Biochemist: The target is ribosome maturation factor RimP from Cytophaga, or possibly one domain of it: MSKQELEIKTYVSDLLQERAELFLVDIAFSGTHSRRKILVILDKDSGILIDECGEFSRALGNLIEENNLFGDNAYVLEVSSPGMDRPLLVSRQYKRRIGNTLSFLLNDGTQFDAVLESVSEEGVVVMPAPQKVKKSNKKEAVVDVAIEPRKLRFEEIKKCNLIVSFK

The starting design is a 68-residue minibinder: QLKLRPLPLKDLDVETSLGRVSKVEGYYIDKKGRIFVKAILKKDDKTYNAILEIDKNNELVRGAYKEQ

Where do they meet?

Structural biologist: The binder's fourth strand pairs with the target strand running through Leu77, Val79 and Ser81. On one side lies a target helix bearing Ile50, Cys53 and Gly54, and beyond the strand is a loop with Gly83, Met84 and Asp85. These structures, and every verdict on whether binding rises, falls or holds, are computed rather than measured.

Biochemist: Is the binder's Ala64→Ile variant predicted to gain or lose affinity?

Structural biologist: It is predicted to lose affinity, so the starting design stays. On the fourth strand, Ala64 touches the target's Cys53, while isoleucine also reaches Ile50 and Gly54. However, the binder's Tyr28, Arg34 and Phe36 let go of the target's Arg58 and Asn62. The contacts don't clearly explain the net loss.

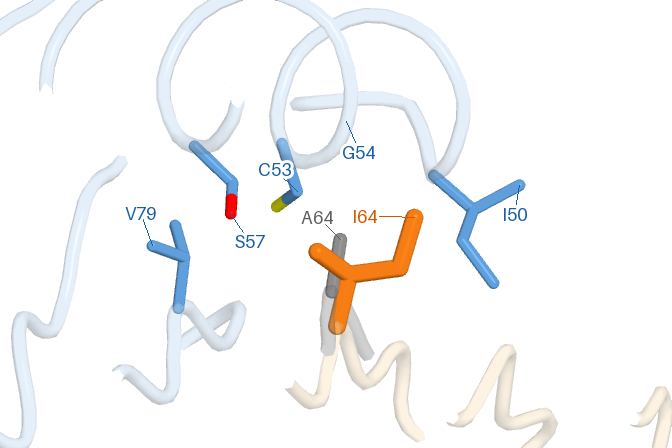
Ala64→Ile near the target's Ile50, Cys53 and Gly54, with the old side chain gray, the new one orange and target residues blue. Throughout, dashed lines are the polar contacts of just the one model drawn; only those that persist from model to model count as bonds in the text.

Biochemist: What does Lys46→Ser do to the modelled affinity?

Structural biologist: It raises it, making this the best design so far. On the binder's third strand, Lys46 forms a salt bridge with the target's Asp85. Serine hydrogen-bonds to that aspartate instead, and a backbone hydrogen bond appears too. A short polar side chain may let this loop sit closer. The Arg58 and Asn62 contacts vanish here as well, so they seem dispensable.

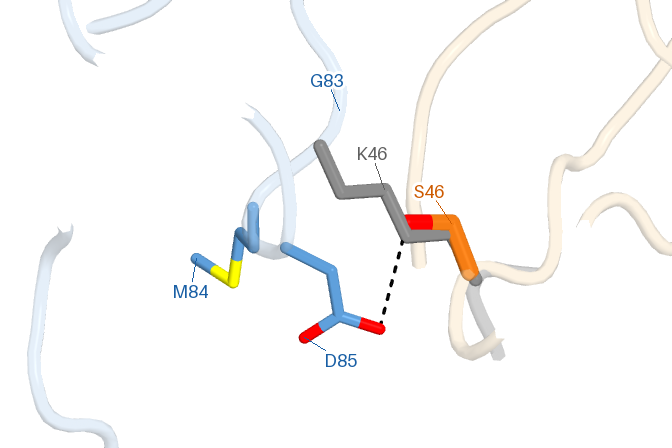
Lys46→Ser beside the target's Gly83, Met84 and Asp85, with the old binder laid onto the new pose.

Biochemist: With Ser46 carried forward, what is the expected effect of Glu67→Phe?

Structural biologist: It is expected to diminish binding. Both residues, at the end of the fourth strand, keep a backbone hydrogen bond to the target's Ser81 and lie against Gly83 and Met84. Only glutamate also hydrogen-bonds to the Met84 backbone, which suggests that a polar group suits this loop better than a ring.

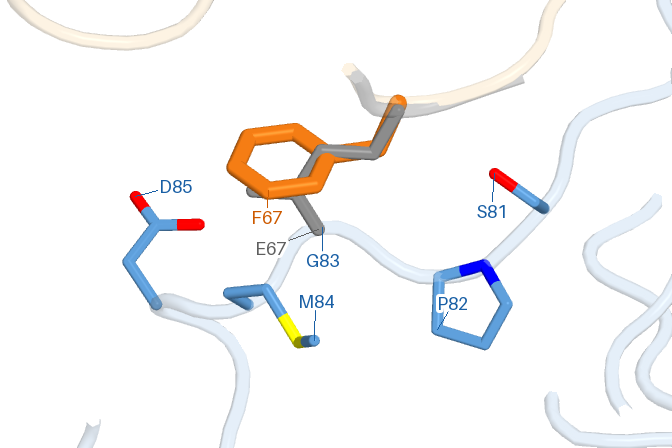
Glu67→Phe beside the target's Ser81, Gly83 and Met84.

Biochemist: Does Lys66→Trp gain or lose against the best design so far?

Structural biologist: It loses a great deal of predicted affinity. The binder's Lys66 rests its chain against the target's Ile48 and Ile50 and hydrogen-bonds to the Ile48 backbone. With tryptophan, no reliable binding arrangement emerges. Its rigid ring may be a poor substitute for a flexible chain with a polar tip.

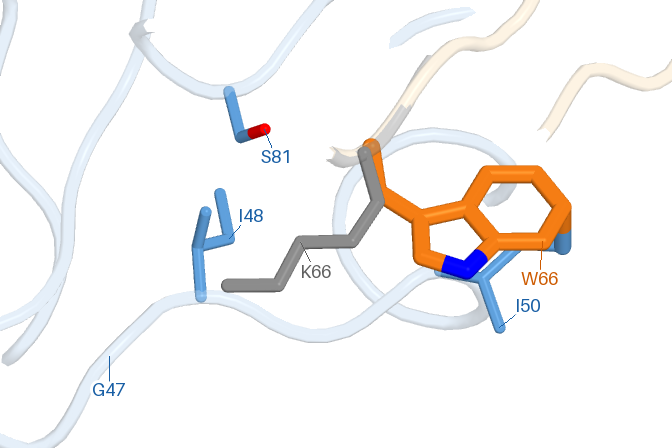
Lys66→Trp near the target's Ile48, Ile50 and Ser81.

Biochemist: And what does Lys66→Leu do?

Structural biologist: It lowers predicted affinity sharply, again leaving the binder's placement uncertain. Leucine is hydrophobic and smaller than tryptophan, so bulk alone is an unlikely explanation. I infer that the site favors lysine's reach and amino tip, even with the target's positive Arg96 nearby.

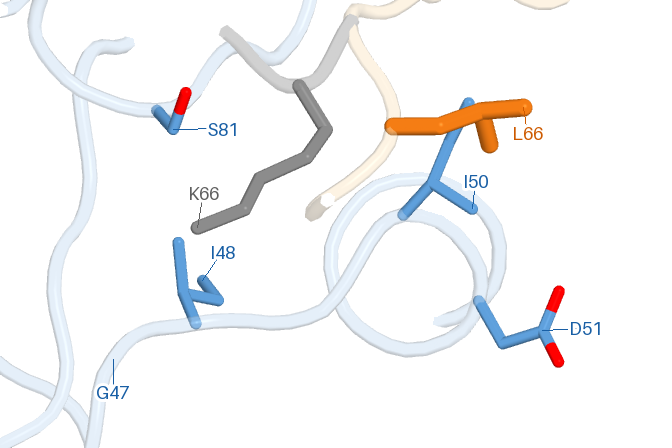
Lys66→Leu near the target's Ile48 and Ile50, with the variant laid onto the earlier design's pose.

Biochemist: What should I expect from Asn49→Gln?

Structural biologist: Much weaker predicted binding. Asn49, on the third strand, only grazes the target's Ile50, and the longer glutamine presses against it. Meanwhile the binder's Ser46 loses its hydrogen bond to Asp85, and its Tyr48 leaves Gly83. The extra length may nudge the binder away from that target loop.

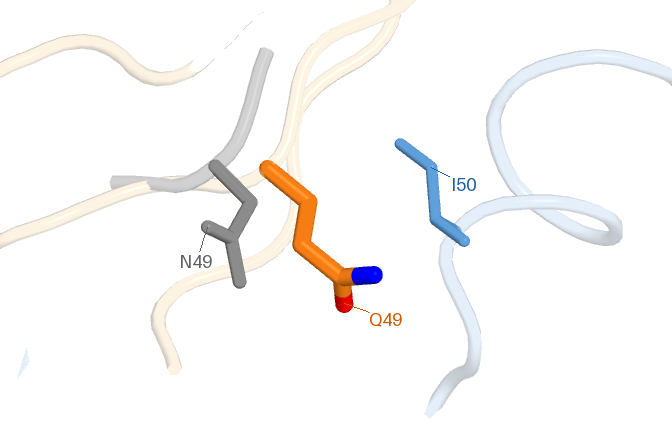
Asn49→Gln next to the target's Ile50.

Biochemist: Is Leu60→Lys + Arg62→Val a gain or a loss?

Structural biologist: A large predicted loss, with no dependable model of the complex. Leu60, in the loop before the fourth strand, lies against the target's Val76 and Glu78 and makes a backbone hydrogen bond to Arg35. The binder's Arg62 just brushes Ser57, Gly61, Tyr75 and Leu77. Losing leucine's hydrophobic contact could matter, but the swaps can't be separated.

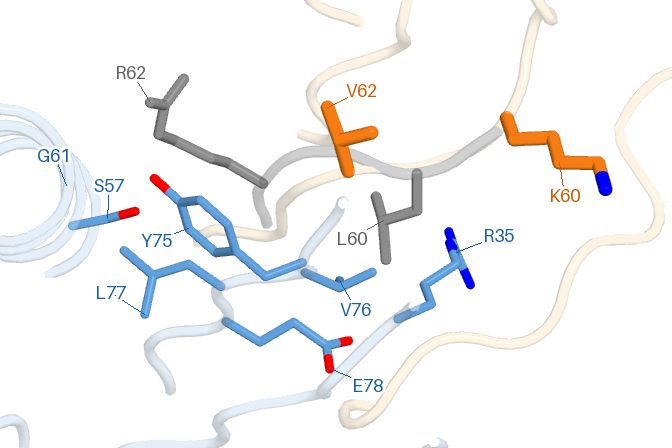
Leu60→Lys + Arg62→Val near the target's Arg35, Val76 and Leu77, with the variant laid onto the earlier design's pose.

Biochemist: What does Lys43→Ser + Ala64→Ile do to affinity?

Structural biologist: It raises it in the prediction, and this becomes the best design so far. Lys43, on the second strand, sits near the target's Arg86, positive beside positive. Serine removes that pairing and lightly touches Asp85. Ile64 again spreads across Ile50, Cys53 and Gly54. Charge relief and fuller packing are both plausible, but neither gets sole credit. Isoleucine alone fared worse in the starting design, so its value may depend on the surrounding residues.

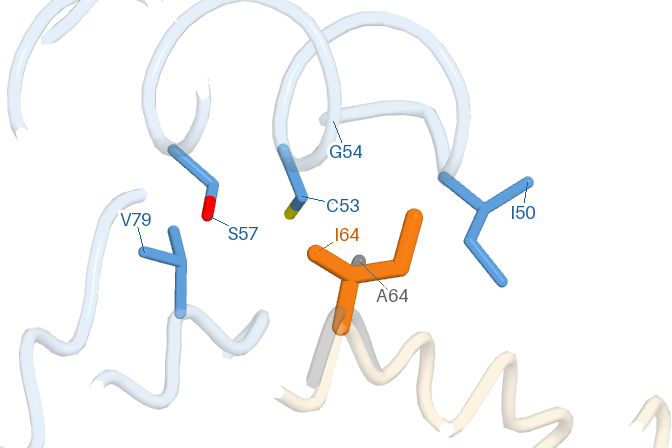
Ala64→Ile near the target's Ile50, Cys53 and Gly54.

Biochemist: The design now carries Ser43, Ser46 and Ile64. What is the expected effect of Tyr48→Asn?

Structural biologist: It is expected to weaken binding. The binder's Tyr48, on the third strand, lies against the target's Gly83, whereas asparagine makes no lasting contact. The binder's Glu67 also loses touch with Met84. Glycine leaves the backbone exposed, and a broad ring probably covers it better than a short amide can.

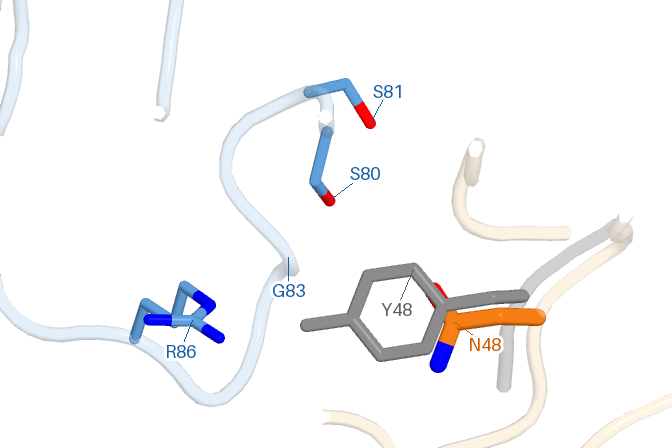
Tyr48→Asn near the target's Ser81, Gly83 and Arg86.

Biochemist: Does Asp45→Glu + Gly63→Ala gain or lose affinity?

Structural biologist: It is predicted to lose heavily. Either acid at binder loop position 45 touches the target's Asp85, and alanine keeps glycine's backbone hydrogen bonds to Leu77 and Val79. The contacts don't explain the drop. A methyl group might crowd the paired strands, but the longer acid could also be responsible.

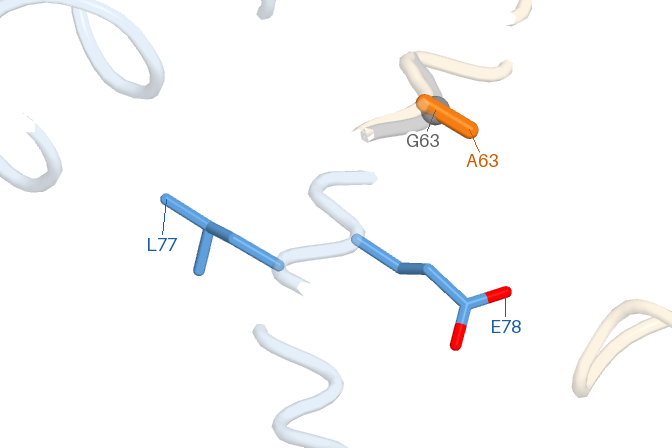
Gly63→Ala beside the target's Leu77 and Glu78.

Biochemist: What does Ser46→Asn + Arg62→Ser do?

Structural biologist: It greatly lowers predicted affinity, and the binder finds no convincing position. The swaps replace the serine that hydrogen-bonds to the target's Asp85 and the arginine that skims the target's helix and strand. Either change could contribute.

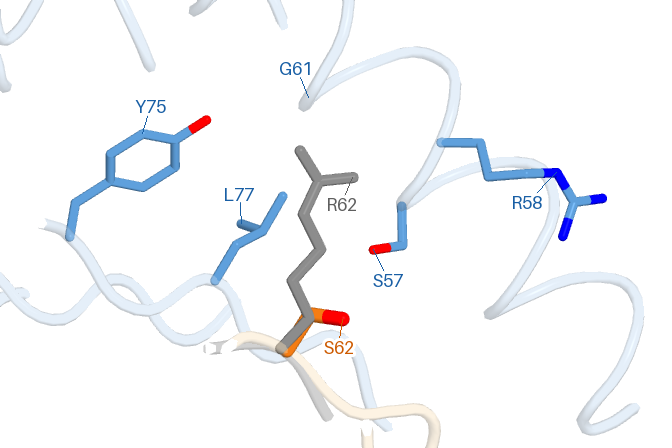
Arg62→Ser near the target's Ser57, Arg58, Gly61, Tyr75 and Leu77, with the variant laid onto the earlier design's pose.

Biochemist: What is expected of Ser46→Lys + Ile64→Ala?

Structural biologist: Binding is expected to fall steeply. Lys46 regains its salt bridge with the target's Asp85, while Ala64 touches only Cys53. Early contacts with Asn62 and Arg58 return, along with a salt bridge to Asp51, but those with Gly83 through the binder's Tyr48 and Arg35 through its Glu59 and Leu60 disappear. This variant is the starting design plus Ser43, so that serine evidently can't sustain the gains alone.

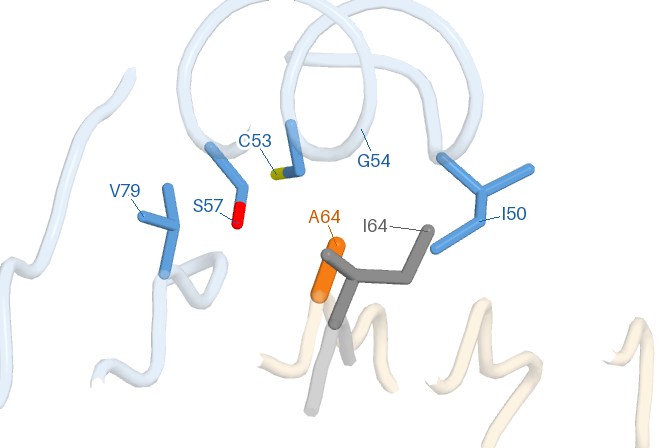
Ile64→Ala near the target's Ile50, Cys53 and Gly54.

Biochemist: Does Tyr48→Lys + Arg62→Gln come out ahead or behind?

Structural biologist: Far behind in predicted affinity, without a trustworthy docked structure. The ring covering the target's Gly83 is gone, as is the lightly touching arginine. Each replacement of the binder's Arg62 has fared badly, but always alongside another swap, so its own importance is unresolved.

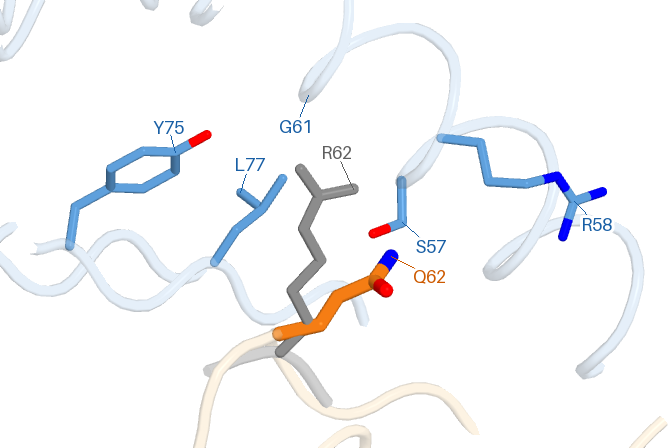
Arg62→Gln near the target's Ser57, Gly61, Tyr75 and Leu77, with the variant laid onto the earlier design's pose.

Biochemist: How does Gly63→Met + Tyr65→Gly affect binding?

Structural biologist: It cuts predicted affinity drastically, and the complex can't be modelled with confidence. Both positions pair backbones with the target, Gly63 with Leu77 and Val79, and Tyr65 with Val79 and Ser81. The tyrosine also lies over Glu78 and Ser80 and hydrogen-bonds to Glu78. Methionine may crowd the pairing, while the new glycine removes the ring and may loosen the strand.

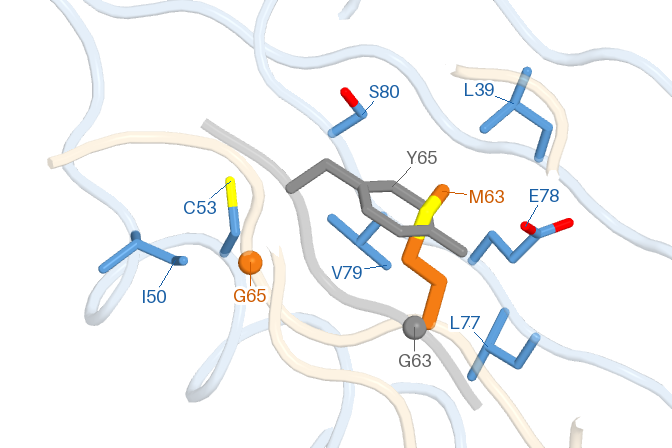
Gly63→Met + Tyr65→Gly along the target's Leu77 to Ser80, with the variant laid onto the earlier design's pose.

Biochemist: What is the expected effect of Ala50→Met?

Structural biologist: A large drop in predicted binding. The binder's Ala50, on the third strand, makes only faint contact with the target's Ile50, and methionine yields no well-defined complex. There may be too little room, either at the interface or within the binder's fold.

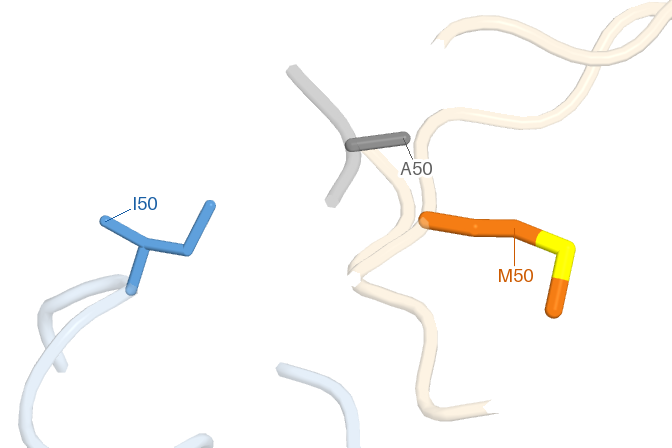
Ala50→Met near the target's Ile50.

Biochemist: Does Ile64→Leu gain or lose?

Structural biologist: It loses badly in predicted affinity, and its placement is uncertain. Leucine matches isoleucine in size but branches farther from the backbone and favors strands less. In this design, the fit against the target's Ile50, Cys53 and Gly54 seems to depend on shape as well as hydrophobicity.

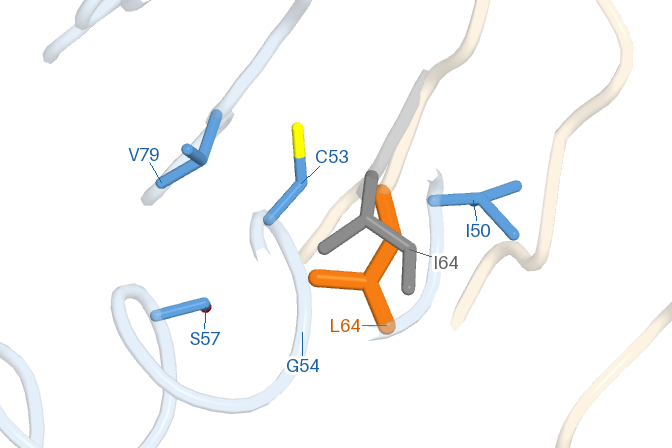
Ile64→Leu near the target's Ile50, Cys53 and Gly54, with the variant laid onto the earlier design's pose.

Biochemist: Which design is best overall?

Structural biologist: The one with Lys43→Ser + Lys46→Ser + Ala64→Ile, which has a confidently modelled interface and is predicted to bind far better than the start: QLKLRPLPLKDLDVETSLGRVSKVEGYYIDKKGRIFVKAILKSDDSTYNAILEIDKNNELVRGIYKEQ

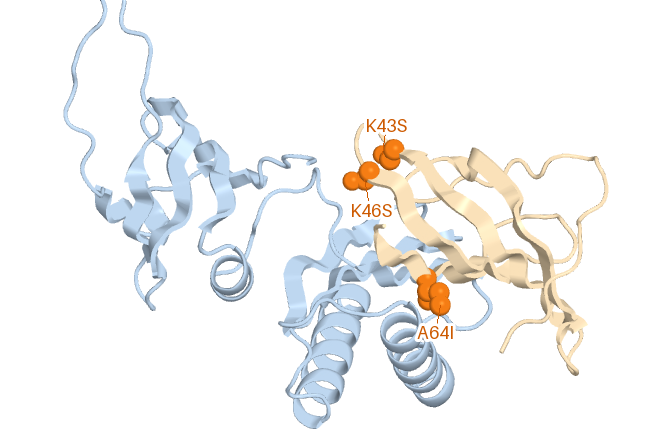
The final complex, with the target pale blue, the binder pale orange and the side chains that differ from the start as orange spheres.

Biochemist: So what does this target want from a binder?

Structural biologist: The predictions favor a strand whose residues 61, 63, 65 and 67 pair backbones with the target's Leu77, Val79 and Ser81. Along it, they favor Ile64 against the helix, provided the serines at 43 and 46 accompany it, a long, amino-tipped Lys66 by Ile48, and a polar Glu67 by Met84. At the target's loop, they favor a small hydrogen-bonding residue at binder position 46 for Asp85 and an aromatic ring at 48 over Gly83.

The binder's Leu60, Arg62, Gly63 and Tyr65 are worth keeping, though they were changed only in paired swaps. The predictions discourage longer side chains at binder positions 49 and 50, leucine at 64, and hydrophobic replacements at 66 and 67, even where a hydrophobic target residue sits close by.